A phenylalanine just ahead of a glycine-rich tail is the most distinctive residue of this site on ThiS, a small bacterial sulfur carrier. The binder is a 126-residue nanobody, numbered sequentially along its chain. Every structure and outcome here is computed, and none has been tested by experiment.

Target: MNLKINGNQIEVPASVKTVAELLTHLELDNRIVVVERNKDILQKDDHTDTSVFDGDQIEIVTFVGGG

Starting binder: QVQLVESGGGLVQAGGSLRLSCAASGRTFSILLEGWFRQAQGKEREFVATISALYGETYYTNSVKGRFTISRDDATNTVYLQMNSLKPEDTAIYYCAAATLDRDEDTDTSTIEKYWGQGTQVTVSS

Backbone model:
């Protein structure tokens, strides 16, 4: 499926179903991030229960350089 | 859009403590993450600590874990770095940073912006 992540079109495996799984795929699962999906800023506890779908607009806020 | 001003730097003996402050002003409601970075003379800027303004979670680089504590005062939009058990290798200019999520009103799109303070010197002597 294709997502728009931080303004870029990114193809991710169909096995990625949730925001938490997306963060793991991007190697961000052990970092402090804030996720906005389709203009909704998610609570941290919602990452595991929030699905991602083809064409979703996702902003992942984190610091460059390990942050 | 967002202005960051650091304070609290200075000269301290090894084993001592300092508390840095970072006051944010401007469009502070859009700040989602805040943090501290440092740059020693002749080296690249490196990550020290971050705090989520939204969740209150913290994350530290390994060399400062257990010695440094980042915290935030929501009422004043001020972030602190409590630095304990300071070592000469902690000597650097310390920069406050903020990451915002800004919405474009015309296109209903969001952009991530990052802001930096001007830095405060921390010097740890033996």
């Amino acid at each position: 499926m294709n997502l728009k992540i931080n303004g870029n079109q990114i193809e991710v495996p169909a096995s990625v179903k949730t925001v938490a799984e997306l963060l793991t795929h991007l190697e961000l699962d052990n970092r402090i991030v804030v996720v906005e999906r389709n203009k909704d800023i998610l609570q941290k506890d919602d990452h595991t229960d929030t699905s991602v779908f083809d064409g979703d607009q996702i902003e992942i806020v984190t610091f460059v350089g390990g942050g | 859009q967002v202005q960051l001003v650091e304070s609290g730097g200075g000269l301290v003996q090894a084993g001592g403590s300092l508390r840095l402050s970072c006051a944010a002003s401007g469009r502070t409601f859009s700040i989602l993450l805040e943090g501290w970075f440092r740059q020693a003379q002749g080296k690249e800027r490196e990550f020290v600590a971050t705090i989520s303004a939204l969740y209150g979670e913290t994350y530290y680089t390994n060399s400062v874990k257990g010695r440094f504590t980042i915290s935030r005062d929501d009422a004043t939009n001020t972030v602190y770095l409590q630095m304990n058990s300071l070592k000469p290798e902690d000597t650097a200019i310390y920069y406050c940073a903020a990451a915002t999520l800004d919405r474009d009103e015309d296109t209903d799109t969001s952009t991530i912006e990052k802001y930096w303070g001007q830095g405060t010197q921390v010097t740890v002597s033996s």

That phenylalanine is the target's Phe63. Each round makes its substitutions in the current lead, the best design so far, and is judged against it.

Q: Evaluate Gly35 to Lys, in CDR1: better binder, worse binder, or equivalent?

A: A far worse binder, by prediction. Gly35 only grazes the target's Phe63, and with lysine no reliable complex emerges. A long, charged side chain probably finds no room here. Glycine stays.

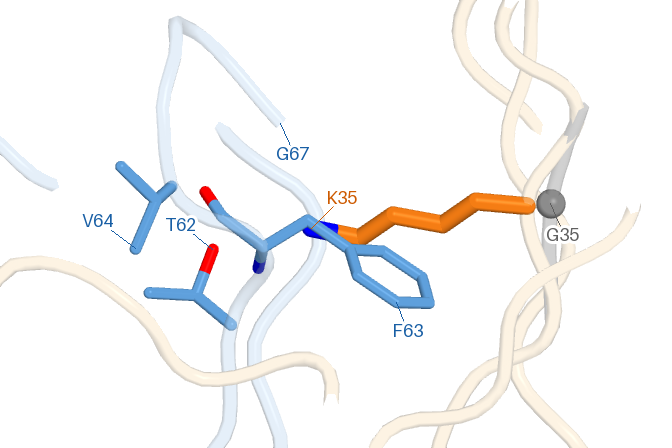
Gly35 to Lys, overlaid on the earlier pose near target Phe63 and Val64, with the old side chain gray, the new one orange and target residues blue. The close-ups each come from a single predicted structure, whose polar contacts are dashed; the discussion ignores those that don't recur across predictions.

Q: Would you kindly say whether Ser110 to Pro, in CDR3, binds more tightly or more loosely than the current lead?

A: More tightly, as modelled. Serine hydrogen-bonds to the target's Glu36, whereas proline rests against its Glu59. Elsewhere, the binder's Glu57 loses a salt bridge to target Lys44, while its Leu33 reaches target Ile32. Proline may steady the loop enough to outweigh the lost polar contacts. Pro110 is carried forward.

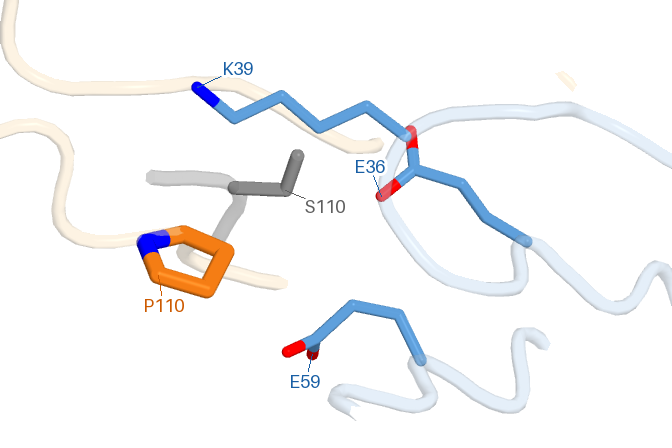
Ser110 to Pro, with target Glu36, Lys39 and Glu59.

Q: Does Tyr55 to Phe, in CDR2, weaken or strengthen binding?

A: Neither; predicted binding is steady. Tyrosine lies against the target's Ile41, Leu42 and Gln43 and hydrogen-bonds to the Ile41 backbone. Phenylalanine keeps only the Leu42 and Gln43 contacts, so the hydroxyl seems dispensable. The current lead retains tyrosine.

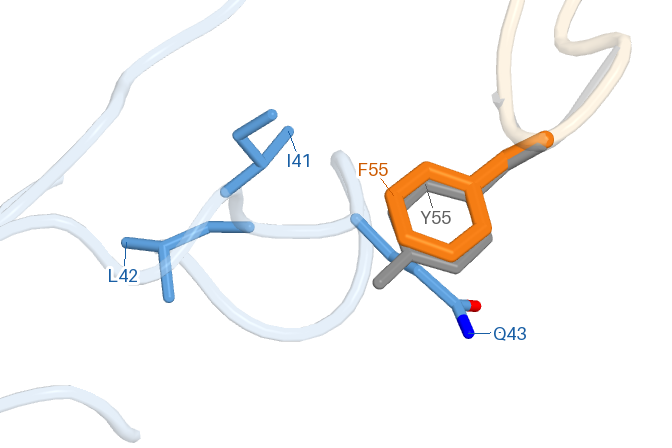
Tyr55 to Phe, with target Ile41, Leu42 and Gln43.

Q: In your opinion, does Glu34 to Ile, in CDR1, push affinity up or down?

A: Up, in the prediction. Both side chains merely brush the target's Phe63, so the contacts do not explain the gain. Isoleucine may suit the binder's own fold better. Ile34 is kept.

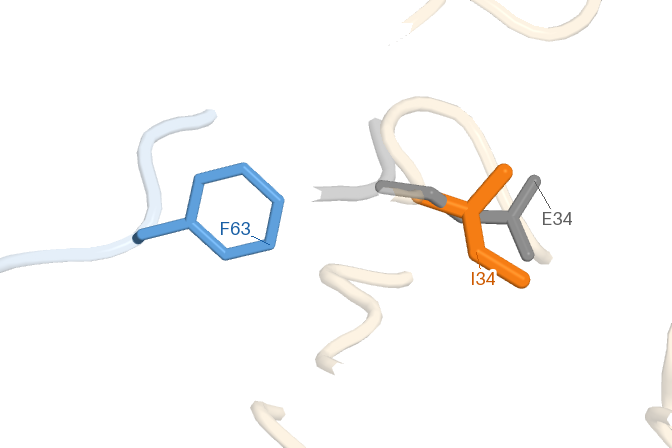
Glu34 to Ile, with target Phe63.

Q: Does Lys114 to Glu, in CDR3, make the association less stable?

A: No, the modelled association becomes more stable. Lysine lies against the target's Phe63. Glutamate does too, and adds a hydrogen bond to the backbone of target Val64, which may help hold the flexible tail. Glu114 joins the current lead.

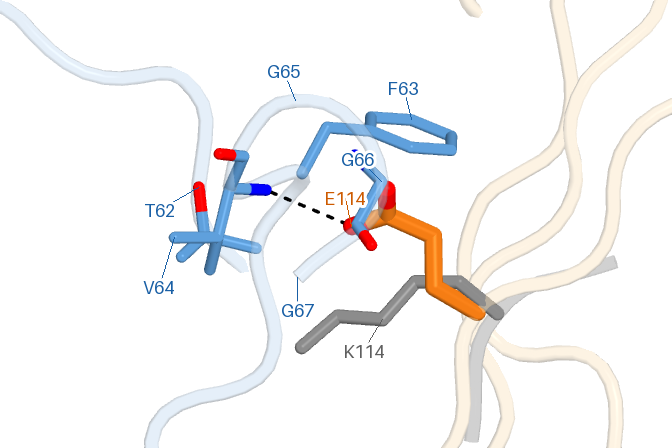
Lys114 to Glu, with the target stretch from Thr62 to Gly67.

Q: Evaluate Glu57 to Leu in CDR2, with Ala99 to Met and Glu114 to Leu in CDR3: better, worse, or equivalent?

A: Much worse, according to the prediction. No dependable pose remains. Glu57 and Glu114 had hydrogen-bonded to the backbone at target Lys44 and Val64, respectively, which leucine side chains cannot do. Methionine may also crowd the target's Phe63, where Ala99 fitted. The blame cannot be divided, and all three are dropped.

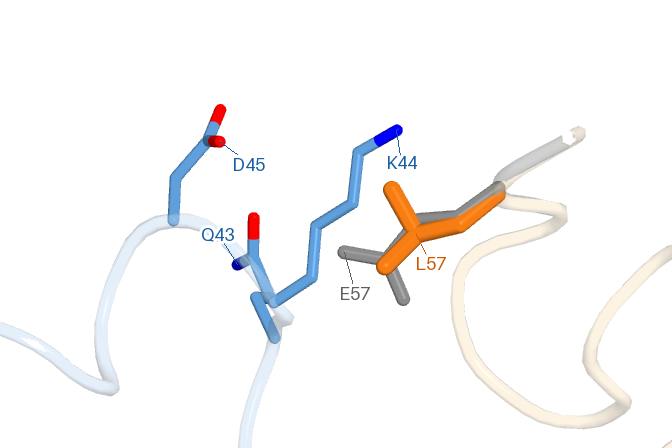
Glu57 to Leu, overlaid on the earlier pose, with target Gln43, Lys44 and Asp45.

Q: Could you tell me whether Leu54 to Val in CDR2, with Ala97 to Arg and Leu101 to Thr in CDR3, binds more tightly or more loosely?

A: Far more loosely, as computed. Leu54 had covered the target's Ile41, but valine only skims its Gln43. Leu101 had spanned target Glu36, Glu59 and Val61, while threonine meets Ile41 instead. Arg97 still touches target Phe63, but brings bulk and charge to a nonpolar spot. Any of these could be costly, and none is kept.

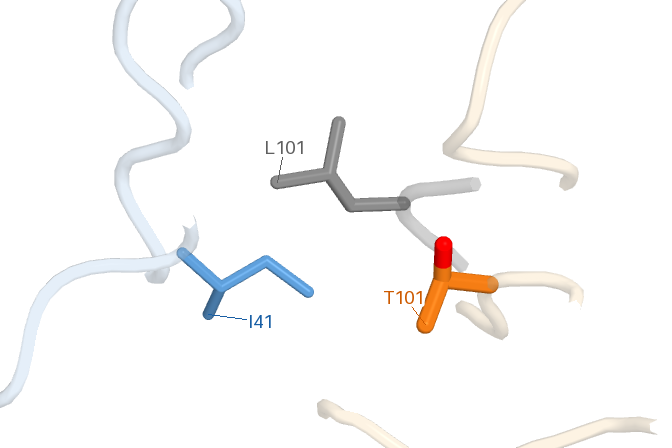
Leu101 to Thr, with the old binder overlaid on the new pose near target Ile41.

Q: Do Leu32 to Arg in CDR1, with Leu54 to Tyr and Tyr55 to Phe in CDR2, weaken or strengthen binding?

A: They strengthen predicted binding. Arg32 keeps leucine's contacts with target Val34, Ile41 and Val61 and adds a salt bridge to Glu36, its long stem serving the nonpolar patch and its tip the acid. Tyr54 stays on target Ile41, and Phe55 gives up the backbone hydrogen bond but keeps the packing. The binder's Arg103 also gains a salt bridge to target Glu59. Phe55 alone made little difference earlier, which points toward positions 32 or 54 without separating them. All three are carried forward.

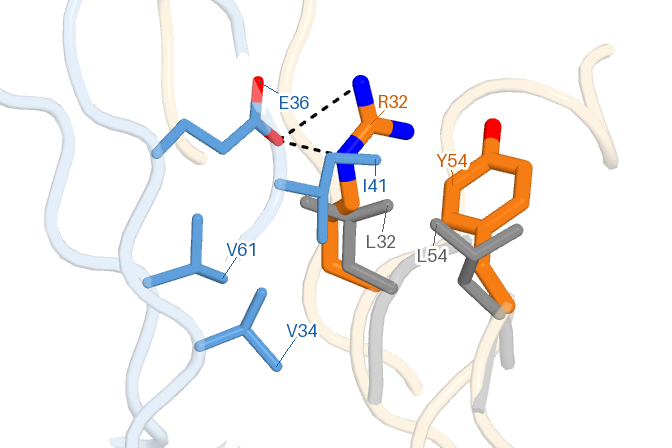
Leu32 to Arg and Leu54 to Tyr, with target Val34, Glu36, Ile41 and Val61.

Q: I'd welcome your view: does Tyr54 to Phe, in CDR2, push affinity up or down?

A: Neither direction, the prediction suggests. Either ring sits on the target's Ile41, so this hydroxyl also appears to add little. Tyr54 remains.

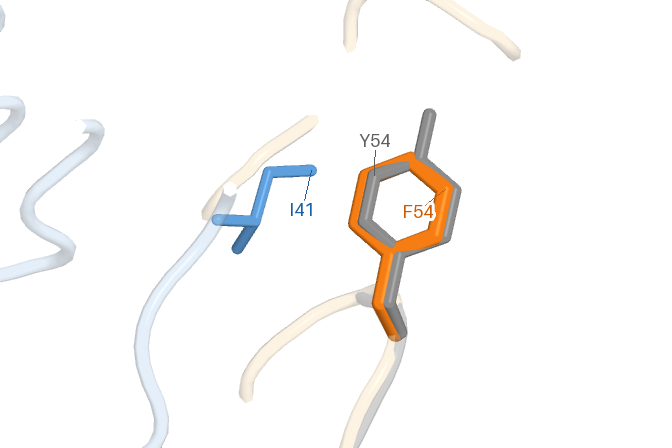
Tyr54 to Phe, with target Ile41.

Q: Does Glu114 to Gln, in CDR3, make the association less stable?

A: No, computed stability is about the same. In the current lead, glutamate hydrogen-bonds to the backbone of target Val64 and Gly66. Glutamine keeps the Val64 bond and the contact with Phe63, so a negative charge seems unnecessary. Glu114 stays.

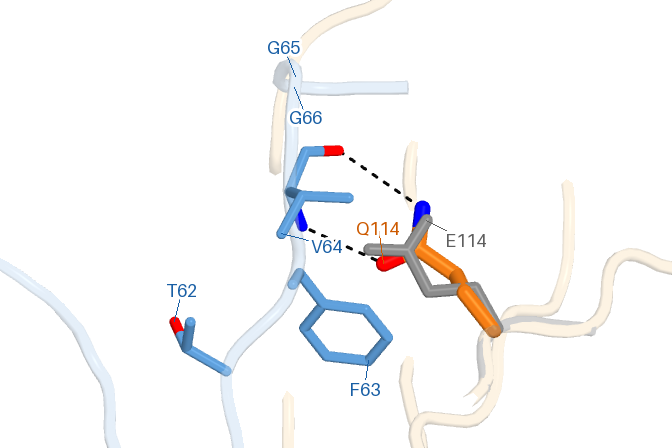
Glu114 to Gln, with the target stretch from Thr62 to Gly66.

Q: Evaluate Ile34 to Met in CDR1, Tyr59 to Leu in CDR2 and Asp108 to Trp in CDR3: better, worse, or equivalent?

A: A much worse predicted binder. Met34, like isoleucine, hardly reaches the target's Phe63. Leu59 keeps tyrosine's contact with target Ile32 but exchanges Lys44 for Arg31. Trp108 leans on target Lys39, where aspartate had formed a salt bridge. Losing that charge pair is a plausible cause, though it is not tested alone. The set is discarded.

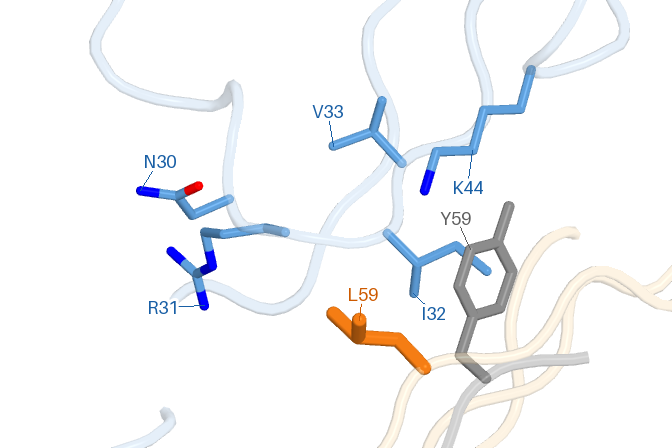
Tyr59 to Leu, with target Arg31, Ile32 and Lys44.

Q: Would you say Tyr54 to Asn and Glu57 to Phe in CDR2, with Thr100 to Phe in CDR3, bind more tightly or more loosely?

A: Much more loosely, in the model. Asn54 still meets the target's Ile41, but offers a small polar group in place of a ring. Phe57 touches target Lys44 yet loses glutamate's bond to its backbone and the contact with Gln43. Position 100 stays at the fringe of target Val61. The CDR2 changes look suspect, but neither is isolated. The current lead stands.

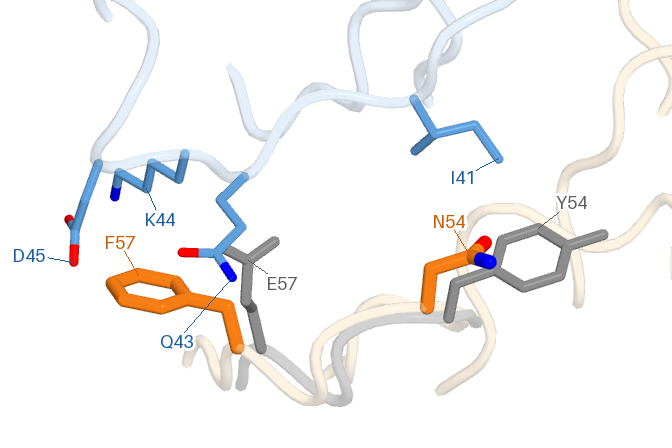
Glu57 to Phe and Tyr54 to Asn, with target Ile41, Gln43 and Lys44.

Q: Does Glu114 to Arg, in CDR3, weaken or strengthen binding?

A: Neither; modelled binding holds level. Arginine trades the bonds to target Val64 and Gly66 for hydrogen bonds to Thr62, including its backbone. Since glutamate, glutamine and arginine fare alike, the earlier gain over lysine probably reflects hydrogen bonding to this stretch more than charge. Glu114 is retained.

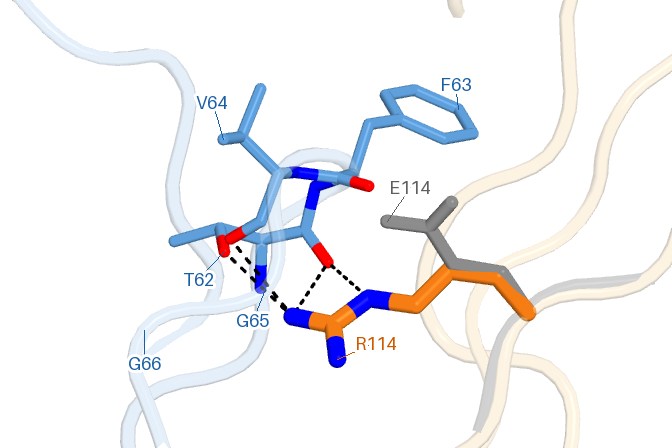
Glu114 to Arg, with target Thr62, Phe63 and Val64.

Q: What is your opinion: does Tyr59 to Arg, in CDR2, push affinity up or down?

A: Down, by prediction. Tyrosine lies against the target's Ile32 and Lys44. Arginine keeps Ile32 and hydrogen-bonds to the backbone of target Asn30 and Arg31, but leaves Lys44, as leucine did. The new bonds apparently do not repay the loss of the ring, so Tyr59 stays.

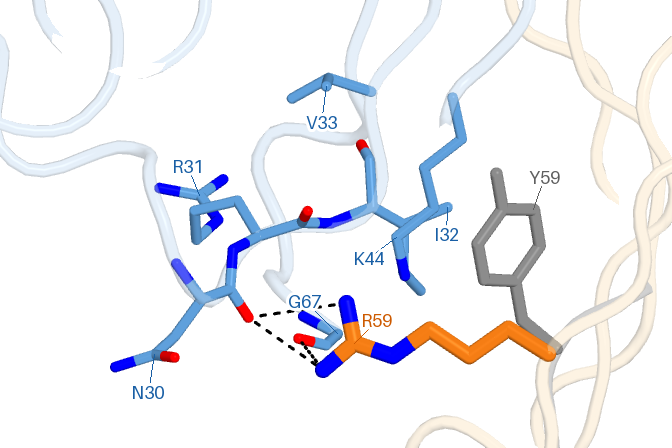
Tyr59 to Arg, with target Asn30, Arg31, Ile32 and Lys44.

Q: Does Phe55 to Asn, in CDR2, make the association less stable?

A: Yes, it is predicted to be far less stable. Phenylalanine covers target Ile41, Leu42 and Gln43, while asparagine makes only glancing contact with Leu42, Gln43 and Lys44. With tyrosine and phenylalanine interchangeable, the broad ring is probably what counts. Phe55 is kept.

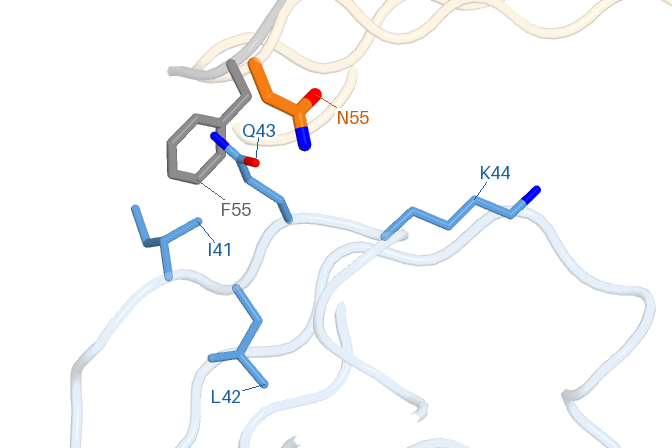
Phe55 to Asn, with target Ile41, Leu42, Gln43 and Lys44.

Q: Evaluate Arg32 to Pro, in CDR1: better binder, worse binder, or equivalent?

A: A far worse binder, as modelled. Proline still touches target Val34 and Val61 but loses Ile41 and the Glu36 salt bridge. The binder's Asp108 also parts from target Lys39. Short reach and a constrained backbone may both contribute. Arg32 remains.

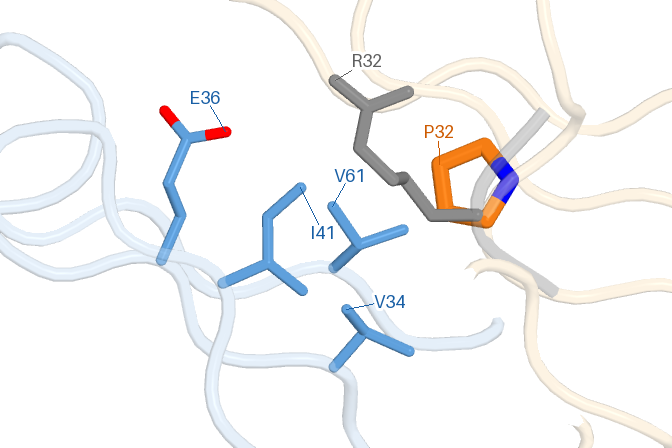
Arg32 to Pro, with target Val34, Glu36, Ile41 and Val61.

The best design overall comes from the eighth round and carries Arg32, Ile34, Tyr54, Phe55, Pro110 and Glu114. It is predicted to bind far better than the start, with a confidently modelled interface.

Final binder: QVQLVESGGGLVQAGGSLRLSCAASGRTFSIRLIGWFRQAQGKEREFVATISAYFGETYYTNSVKGRFTISRDDATNTVYLQMNSLKPEDTAIYYCAAATLDRDEDTDTPTIEEYWGQGTQVTVSS

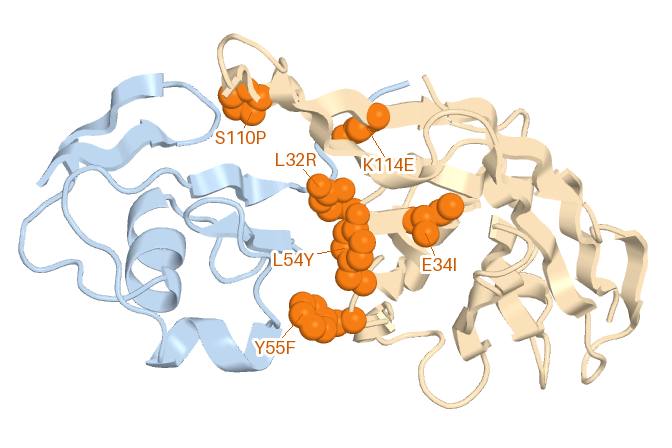
The whole final complex, with the target pale blue, the binder pale orange and the side chains that differ from the start as orange spheres.

The predictions favor nonpolar cover for the target's hydrophobic face, with polar partners around it. Target Phe63 is met by the binder's Phe37, Leu33, Ala97 and Ala99, with Gly35 and Ile34 close by. Target Val34, Ile41 and Val61 suit a long side chain at binder position 32, where arginine also reaches Glu36, with Leu101 alongside. Aromatic rings are favored at binder positions 54 and 55, over target Ile41 to Gln43, and at 59, against Ile32 and Lys44.

Around that face, the binder's Arg103 pairs with target Glu36 and Glu59, Asp108 pairs with Lys39, and Glu57 bonds to the Lys44 backbone, although none is tested singly. Proline is favored at binder position 110, and position 114 accepts glutamate, glutamine or arginine as a hydrogen-bonding partner near the target's tail.

The predictions argue against lysine at binder position 35, proline at 32, asparagine at 55 and arginine at 59. Less certainly, because these changes came in groups, they also discourage enlarging the alanines beside Phe63, shrinking positions 54 and 101, or making the polar partners hydrophobic.